The target is an ABM domain-containing protein, and the binder is a nanobody (VHH). The site is a mostly helical surface where alanines, leucines and a proline lie beside positively charged arginines. Every structure and outcome described here is a model's prediction, and none comes from an experiment.

Target sequence: MTLLLVAVVEMVAGHEEAGRRYEDDVLTLLGRHGGVLERRMRDTTGGAEVQVIRFDERSGLDSFLADPRRAALRAEVGEAAPATRVLEVRDV

Starting nanobody: QLQLVESGGGLVQAGGSMRLSCAASGSLSKYVAGWHRQAPGKQRELVAAISDVGTVYDDSVKGRFTISRDNTKNTVYLQMNSLKVEDTAVYYCARIRVSLSDKYYWGQGTQVTVSS

Predicted structure:
Amino acid sequence: MTLLLVAVVEMVAGHEEAGRRYEDDVLTLLGRHGGVLERRMRDTTGGAEVQVIRFDERSGLDSFLADPRRAALRAEVGEAAPATRVLEVRDV
Amino acid sequence: QLQLVESGGGLVQAGGSMRLSCAASGSLSKYVAGWHRQAPGKQRELVAAISDVGTVYDDSVKGRFTISRDNTKNTVYLQMNSLKVEDTAVYYCARIRVSLSDKYYWGQGTQVTVSS
């Protein structure tokens, strides 16, 4: 059963470009874990993004979160890492 | 509260080997565990990380360092071979509770000094 997520990503002020590069890199890992970026939207000021992500199974989300490559990317961006809030969603 | 205790650091000549250990007071299953290092005047950087998904290494240590873990002993290891003066740093064990907001837990650090 597929899993549908909406991620709201808020960039750190003054570090928007670093935050975008971090998100670019992290999103490339989705395919390794059965995940797909279905839509990526940026607010008009550039300070936030909304990402619609689908996983084939919940186990794919679990392995994506535990991927040490993601941990390495987070360590590289450091304090410039965006704040992310995620909602698990369904159609209504 | 999770506690992480590093051991195994010290002084070693360049070209030598050293093994660091990190004993955790709680389970390492379903976590990303790793080693970071901080040289004087530098930012803390990731050296290696391990989880059920796999391992990752910083390019500067690939082929020389090996991360491993023993879940029955709740211990993470870093085997360091072919040490260079540039590897001199305080090495920190870290455990990351993997979630959408990730939380880091750090050890106290252990000094590794590589002399020429």
């Amino acid at each position: 059963m597929t899993l549908l997520l909406v991620a709201v990503v808020e960039m750190v002020a003054g570090h928007e470009e670093a935050g975008r590069r971090y998100e670019d890199d992290v999103l490339t890992l989705l395919g390794r874990h059965g995940g797909v970026l279905e839509r990526r939207m940026r607010d008009t000021t550039g300070g936030a993004e909304v990402q619609v992500i689908r996983f084939d199974e919940r186990s794919g989300l679990d392995s994506f979160l535990a991927d040490p490559r993601r941990a390495a990317l987070r360590a590289e961006v450091g304090e410039a890492a965006p704040a992310t809030r995620v909602l698990e969603v369904r159609d209504v | 509260q999770l506690q992480l205790v590093e051991s195994g650091g010290g002084l070693v000549q360049a070209g030598g080997s050293m093994r660091l250990s990190c004993a955790a007071s709680g389970s390492l299953s379903k976590y990303v565990a790793g080693w970071h290092r901080q040289a004087p005047g530098k930012q803390r950087e990731l050296v290696a990380a391990i989880s059920d998904v796999g391992t990752v290494y910083d390019d500067s240590v690939k082929g020389r360092f090996t991360i491993s873990r023993d879940n029955t002993k709740n211990t993470v290891y870093l085997q360091m071979n072919s040490l260079k003066v540039e590897d001199t740093a305080v090495y920190y064990c870290a455990r990351i509770r993997v979630s959408l907001s990730d939380k880091y837990y750090w050890g106290q650090g252990t000094q590794v000094t590589v002399s020429s």

Residues are numbered sequentially along each chain, without an antibody numbering scheme. In the starting nanobody's CDR2 loop, Ser51 hydrogen-bonds to the backbone of target Ala66, Val53 rests on target Ser63, Ala66, Asp67 and Pro68, and Val56 meets target Pro68 and Ala72. In CDR3, Val98 lies against target Leu65 and Ala66, Leu100 touches target Leu65 and Val86, and Asp102 forms a salt bridge with target Arg70. Val32 in CDR1 and Leu46 in the framework contact target Ala66 and Ala72, respectively.

Each trial makes one replacement in the parent sequence, meaning the best design so far.

Q: Does S101N, in CDR3, reduce binding to the target?

A: No, it greatly increases predicted binding, and this variant becomes the parent sequence. Neither serine nor asparagine keeps a stable contact with the target here, so the contacts do not explain the gain. An effect on loop shape is one possibility.

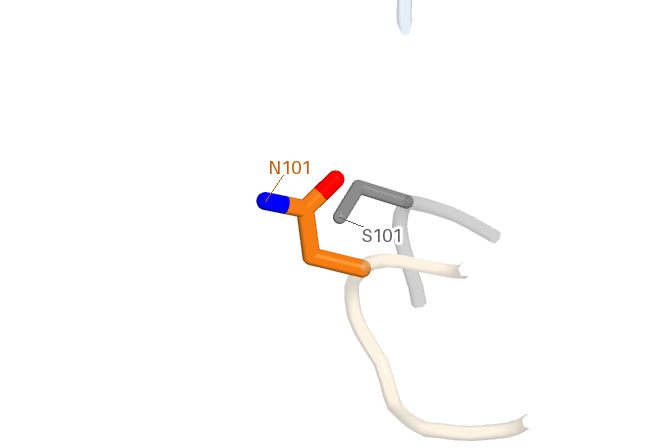
S101N, with the old side chain gray and the new one orange; target residues, blue in other close-ups, are too distant to be drawn. Only one of the repeated predictions is pictured each time, with dashes for its possible hydrogen bonds; the description keeps to bonds found in a majority of the models.

Q: Is binding to the target worse or better with D102N, in CDR3?

A: Much worse, by prediction. Asparagine is shaped like aspartate but uncharged, so the salt bridge to target Arg70 becomes a hydrogen bond. The backbones of binder Ser99 and Leu100 also gain hydrogen bonds to that arginine, but apparently cannot make up for the missing charge.

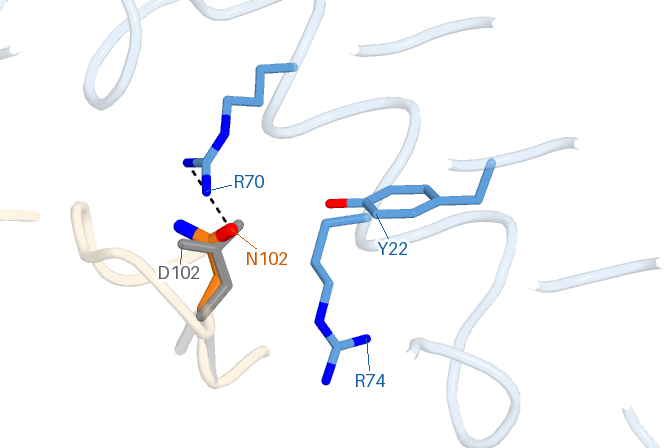
D102N with target Tyr22, Arg70 and Arg74, the old binder overlaid on the new pose.

Q: How does V53N, in CDR2, affect this binder compared with the parent sequence?

A: It probably underperforms the parent by a wide margin. Asparagine still touches target Ser63 and Ala66 but loses valine's contacts with Asp67 and Pro68. A polar amide is likely a poor substitute for a branched hydrocarbon beside the proline ring.

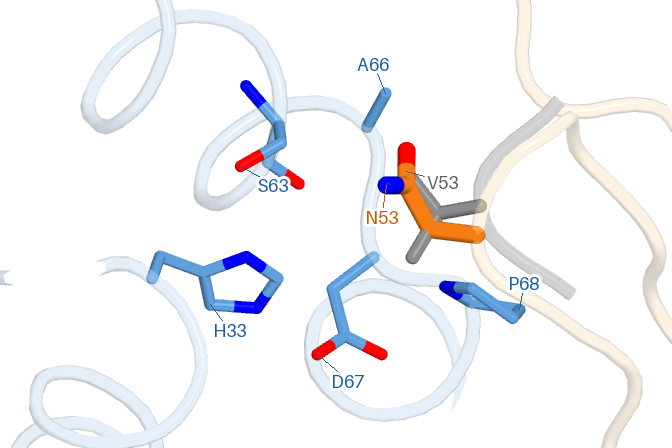
V53N with target His33, Ser63, Ala66, Asp67 and Pro68.

Q: Does Y104D, in CDR3, reduce binding to the target?

A: Yes, it reduces predicted binding. Tyrosine only grazes target Arg74, whereas aspartate forms a salt bridge with it. However, binder Asp102 loses its bridge to target Arg70, and binder Arg97 comes close to the similarly charged Arg74. The new ion pair seems to cost more than it brings.

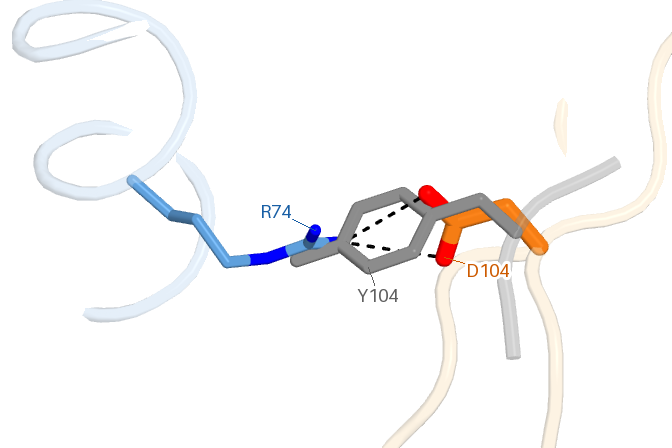
Y104D beside target Arg74.

Q: Is binding worse or better with Y104G, at the same position?

A: Far worse in the model. Glycine makes no lasting target contact. Despite some new contacts elsewhere, binder Val98 leaves target Ala66, binder Leu100 leaves target Val86, and the salt bridge to target Arg70 breaks again. Both replacements suggest that Tyr104 helps position CDR3 while hardly touching the target itself.

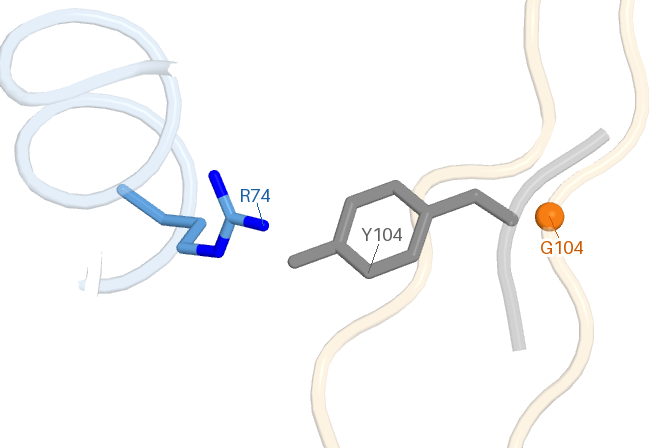
Y104G beside target Arg74.

Q: How does the binder with S51Y, in CDR2, compare with the parent sequence?

A: It is expected to fall far short. Serine hydrogen-bonds to the backbone of target Ala66, but with tyrosine the model finds no reliable binding arrangement. The ring may be too bulky for such a close approach to the target backbone.

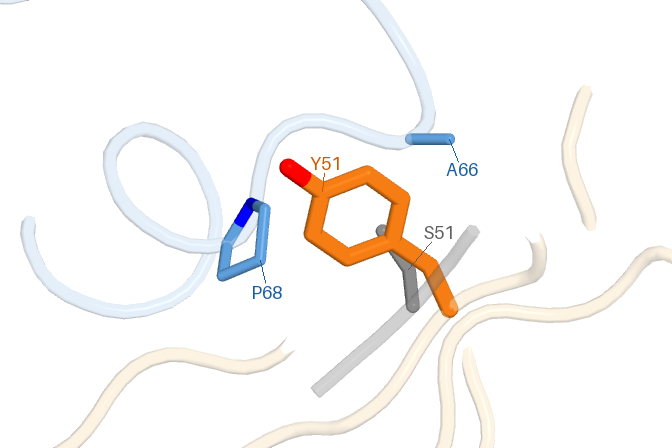
S51Y with target Ala66 and Pro68.

Q: Does V98L, in CDR3, reduce binding to the target?

A: Yes, computed binding drops. Leucine trades valine's contacts with target Leu65 and Ala66 for Arg70 and Ala71, adding a backbone hydrogen bond to Arg70. Binder Asp102 also gains a salt bridge to target Arg74. Despite these additions, the longer side chain seems to fit less well.

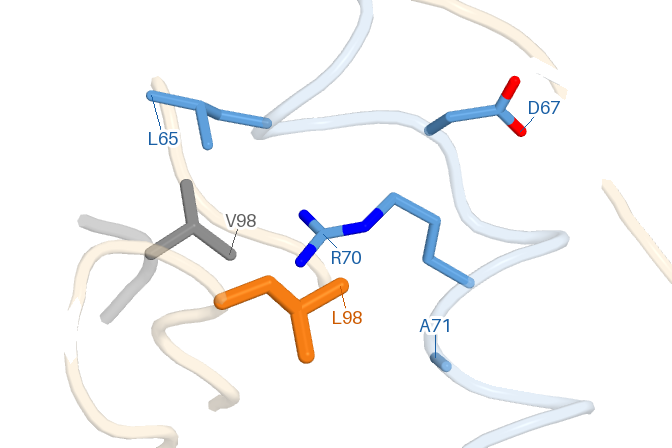
V98L with target Leu65, Asp67, Arg70 and Ala71, the old binder overlaid on the new pose.

Q: Is binding to the target worse or better with D102T, in CDR3?

A: Worse, as modelled. Threonine rests against target Arg74 and has no charge to pair with Arg70, while binder Val56 loses touch with target Ala72. A second neutral replacement again points to the value of aspartate's negative charge.

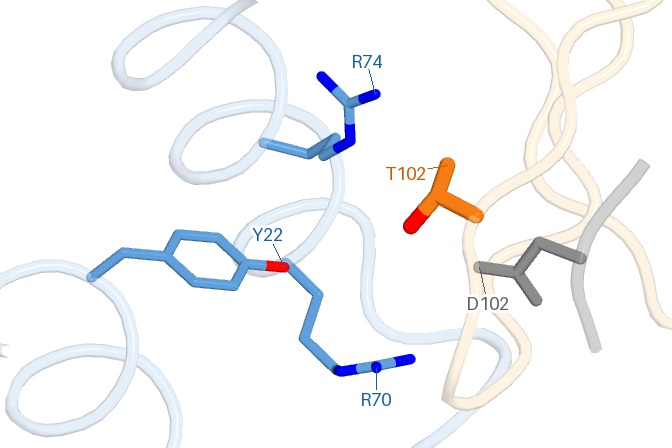
D102T with target Tyr22, Arg70 and Arg74.

Q: How does S99G, in CDR3, affect this binder compared with the parent sequence?

A: It probably matches the parent, which is kept. Serine and glycine both merely brush target Leu65 and Arg70. Binder Val98 shifts from target Leu65 and Ala66 to Arg70 and Arg74, and binder Asp102 gains a salt bridge to Arg74, so gains and losses may cancel.

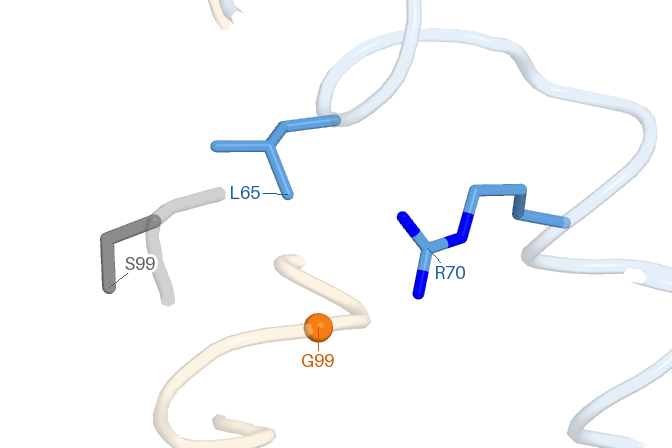
S99G with target Leu65 and Arg70, the old binder overlaid on the new pose.

Q: Does V56I, in CDR2, reduce binding to the target?

A: Yes, predicted binding falls sharply. Isoleucine keeps the contact with target Pro68 but touches Arg69 in place of Ala72. Valine and isoleucine are both hydrophobic and branched, so a likely explanation is a fit too close to accept one more carbon.

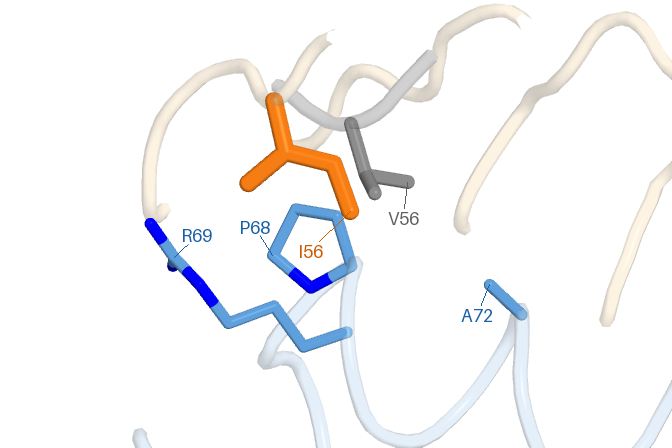
V56I with target Pro68, Arg69 and Ala72.

Q: Is binding worse or better with S51I, in CDR2?

A: Much worse, according to the model, which cannot place the binder with any certainty. Isoleucine lacks the hydroxyl that serine can offer the backbone of target Ala66. Like tyrosine, it is also larger, which suggests that this position needs a small hydrogen-bonding residue.

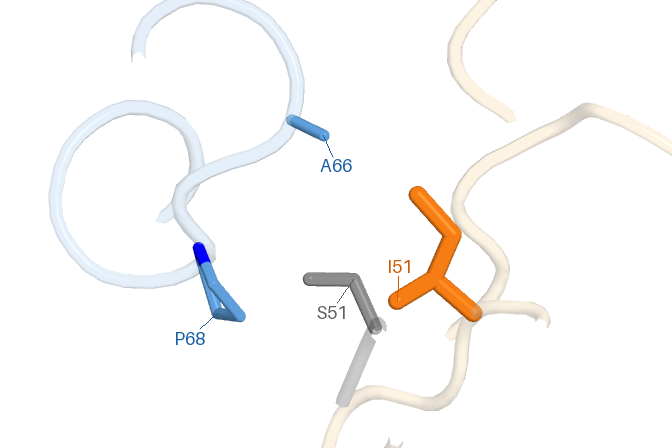
S51I with target Ala66 and Pro68.

Q: How does the binder with G54L, in CDR2, compare with the parent sequence?

A: It probably performs far below the parent. Glycine only skims target Pro68, and the leucine variant yields no trustworthy pose. Leucine may crowd the interface or disfavor a backbone turn that glycine adopts easily.

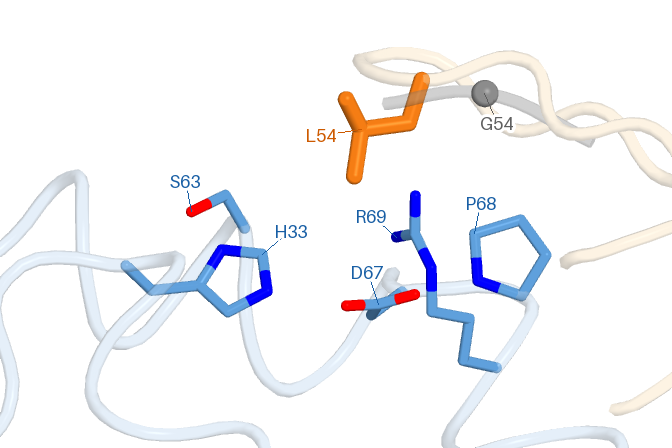
G54L with target His33, Ser63, Asp67, Pro68 and Arg69.

Q: Does A49D, in CDR2, reduce binding to the target?

A: Yes, a large reduction is predicted. Alanine lightly touches target Pro68, and with aspartate the binder's placement becomes uncertain. Burying a charge beside a nonpolar ring would be costly, though there are no dependable new contacts to confirm this explanation.

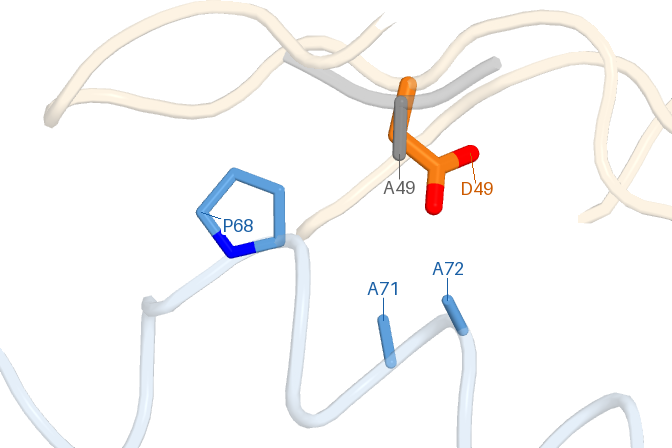
A49D with target Pro68, Ala71 and Ala72.

Q: Is binding to the target worse or better with A33G, in CDR1?

A: Better, by prediction, so A33G joins S101N in the parent sequence. Neither alanine nor glycine contacts the target consistently, which leaves the gain unexplained. Removing the methyl group might let neighboring binder residues settle differently.

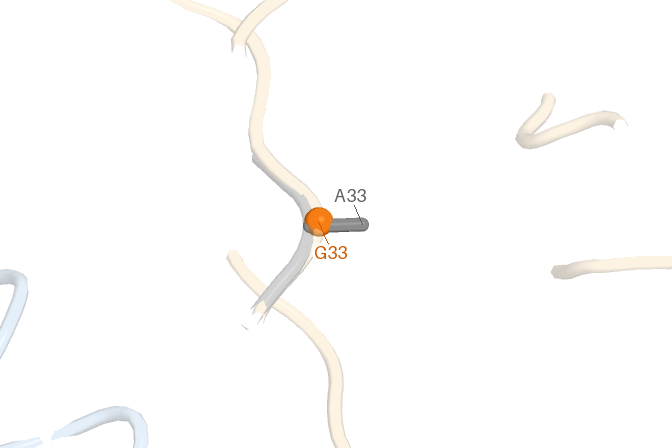
A33G, with no target residue near enough to be drawn.

Q: How does I96F, in CDR3, affect this binder compared with the parent sequence?

A: It probably underperforms the parent badly. Isoleucine scarcely reaches target Ala71, whereas phenylalanine presses against Arg70, Ala71 and Arg74. Meanwhile, binder Val56 moves from target Ala72 to Arg69, and binder Leu100 from target Leu61 to Leu65. The ring may make its contacts by pushing the rest of the interface out of place.

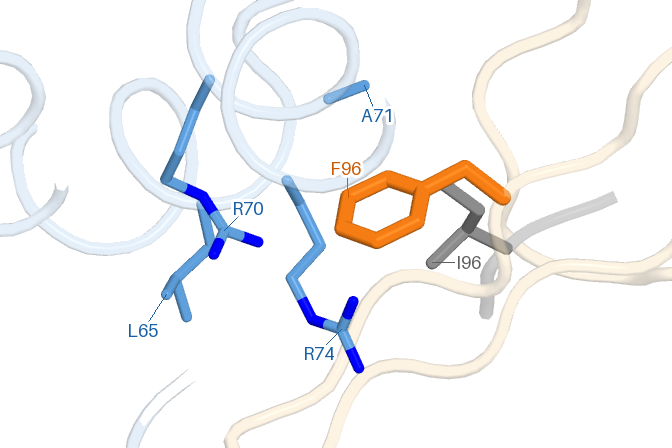
I96F with target Leu65, Arg70, Ala71 and Arg74.

Q: Does D102Q, in CDR3, reduce binding to the target?

A: Yes, it reduces modelled binding. Glutamine lies against target Arg70 and Arg74 and makes a backbone hydrogen bond to the latter, but the salt bridge is gone. As with asparagine and threonine, neutral contacts appear unable to replace the ion pair.

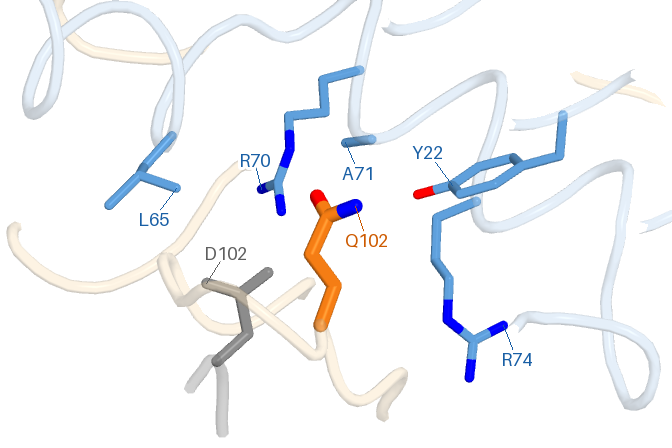
D102Q with target Tyr22, Leu65, Arg70, Ala71 and Arg74.

Q: Is binding worse or better with L100H, in CDR3?

A: Neither; predicted binding is about unchanged, and the parent sequence stays. Histidine touches target Leu61 and Val86 just as leucine does in the parent, suggesting that a more polar ring can cover this patch about as well.

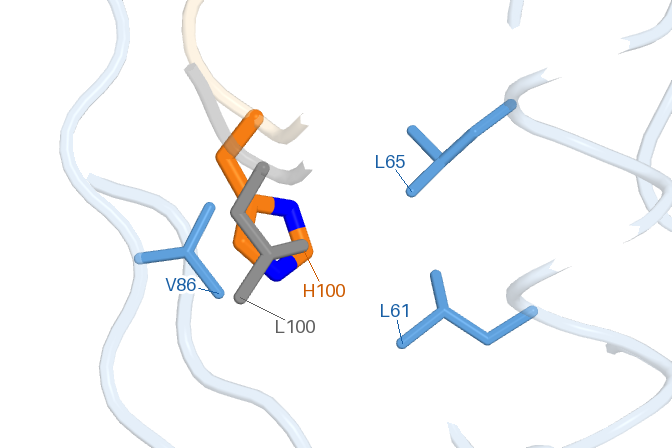
L100H with target Leu61, Leu65 and Val86.

The best design overall carries S101N and A33G. It is predicted to bind far better than the starting nanobody, and its interface is modelled with confidence.

Final nanobody: QLQLVESGGGLVQAGGSMRLSCAASGSLSKYVGGWHRQAPGKQRELVAAISDVGTVYDDSVKGRFTISRDNTKNTVYLQMNSLKVEDTAVYYCARIRVSLNDKYYWGQGTQVTVSS

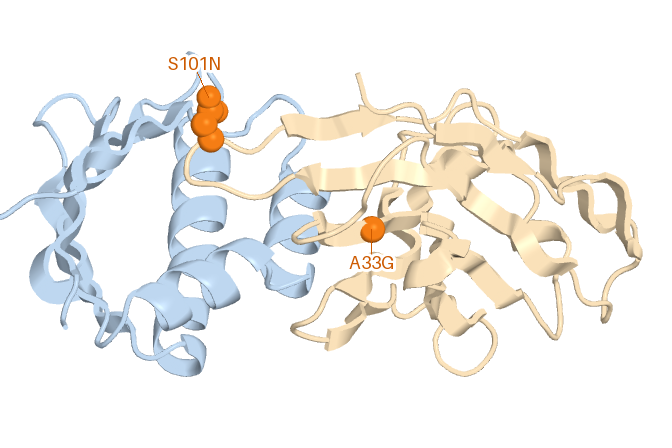
The whole final complex, with the target pale blue, the binder pale orange, and the S101N and A33G positions as orange spheres.

The predictions favor a binder that fits compact side chains against the target's helical surface from Leu65 to Ala72. On the nanobody, Val32, Val53, Val56 and Val98 supply this nonpolar packing, helped by Leu46, while the small, polar Ser51 bonds to the backbone of target Ala66. Binder position 102 does best with negatively charged aspartate facing target Arg70, and position 100 accepts leucine or histidine against target Leu61 and Val86. Binder Asn101, Gly33 and Tyr104 are also favored, presumably for indirect reasons.

The predictions argue against larger side chains at binder positions 51, 54, 56, 96 and 98, a polar amide at 53, a negative charge at 49, and a neutral residue at 102. They also advise caution over new contacts with the target's arginines when these displace existing packing or break the salt bridge to Arg70.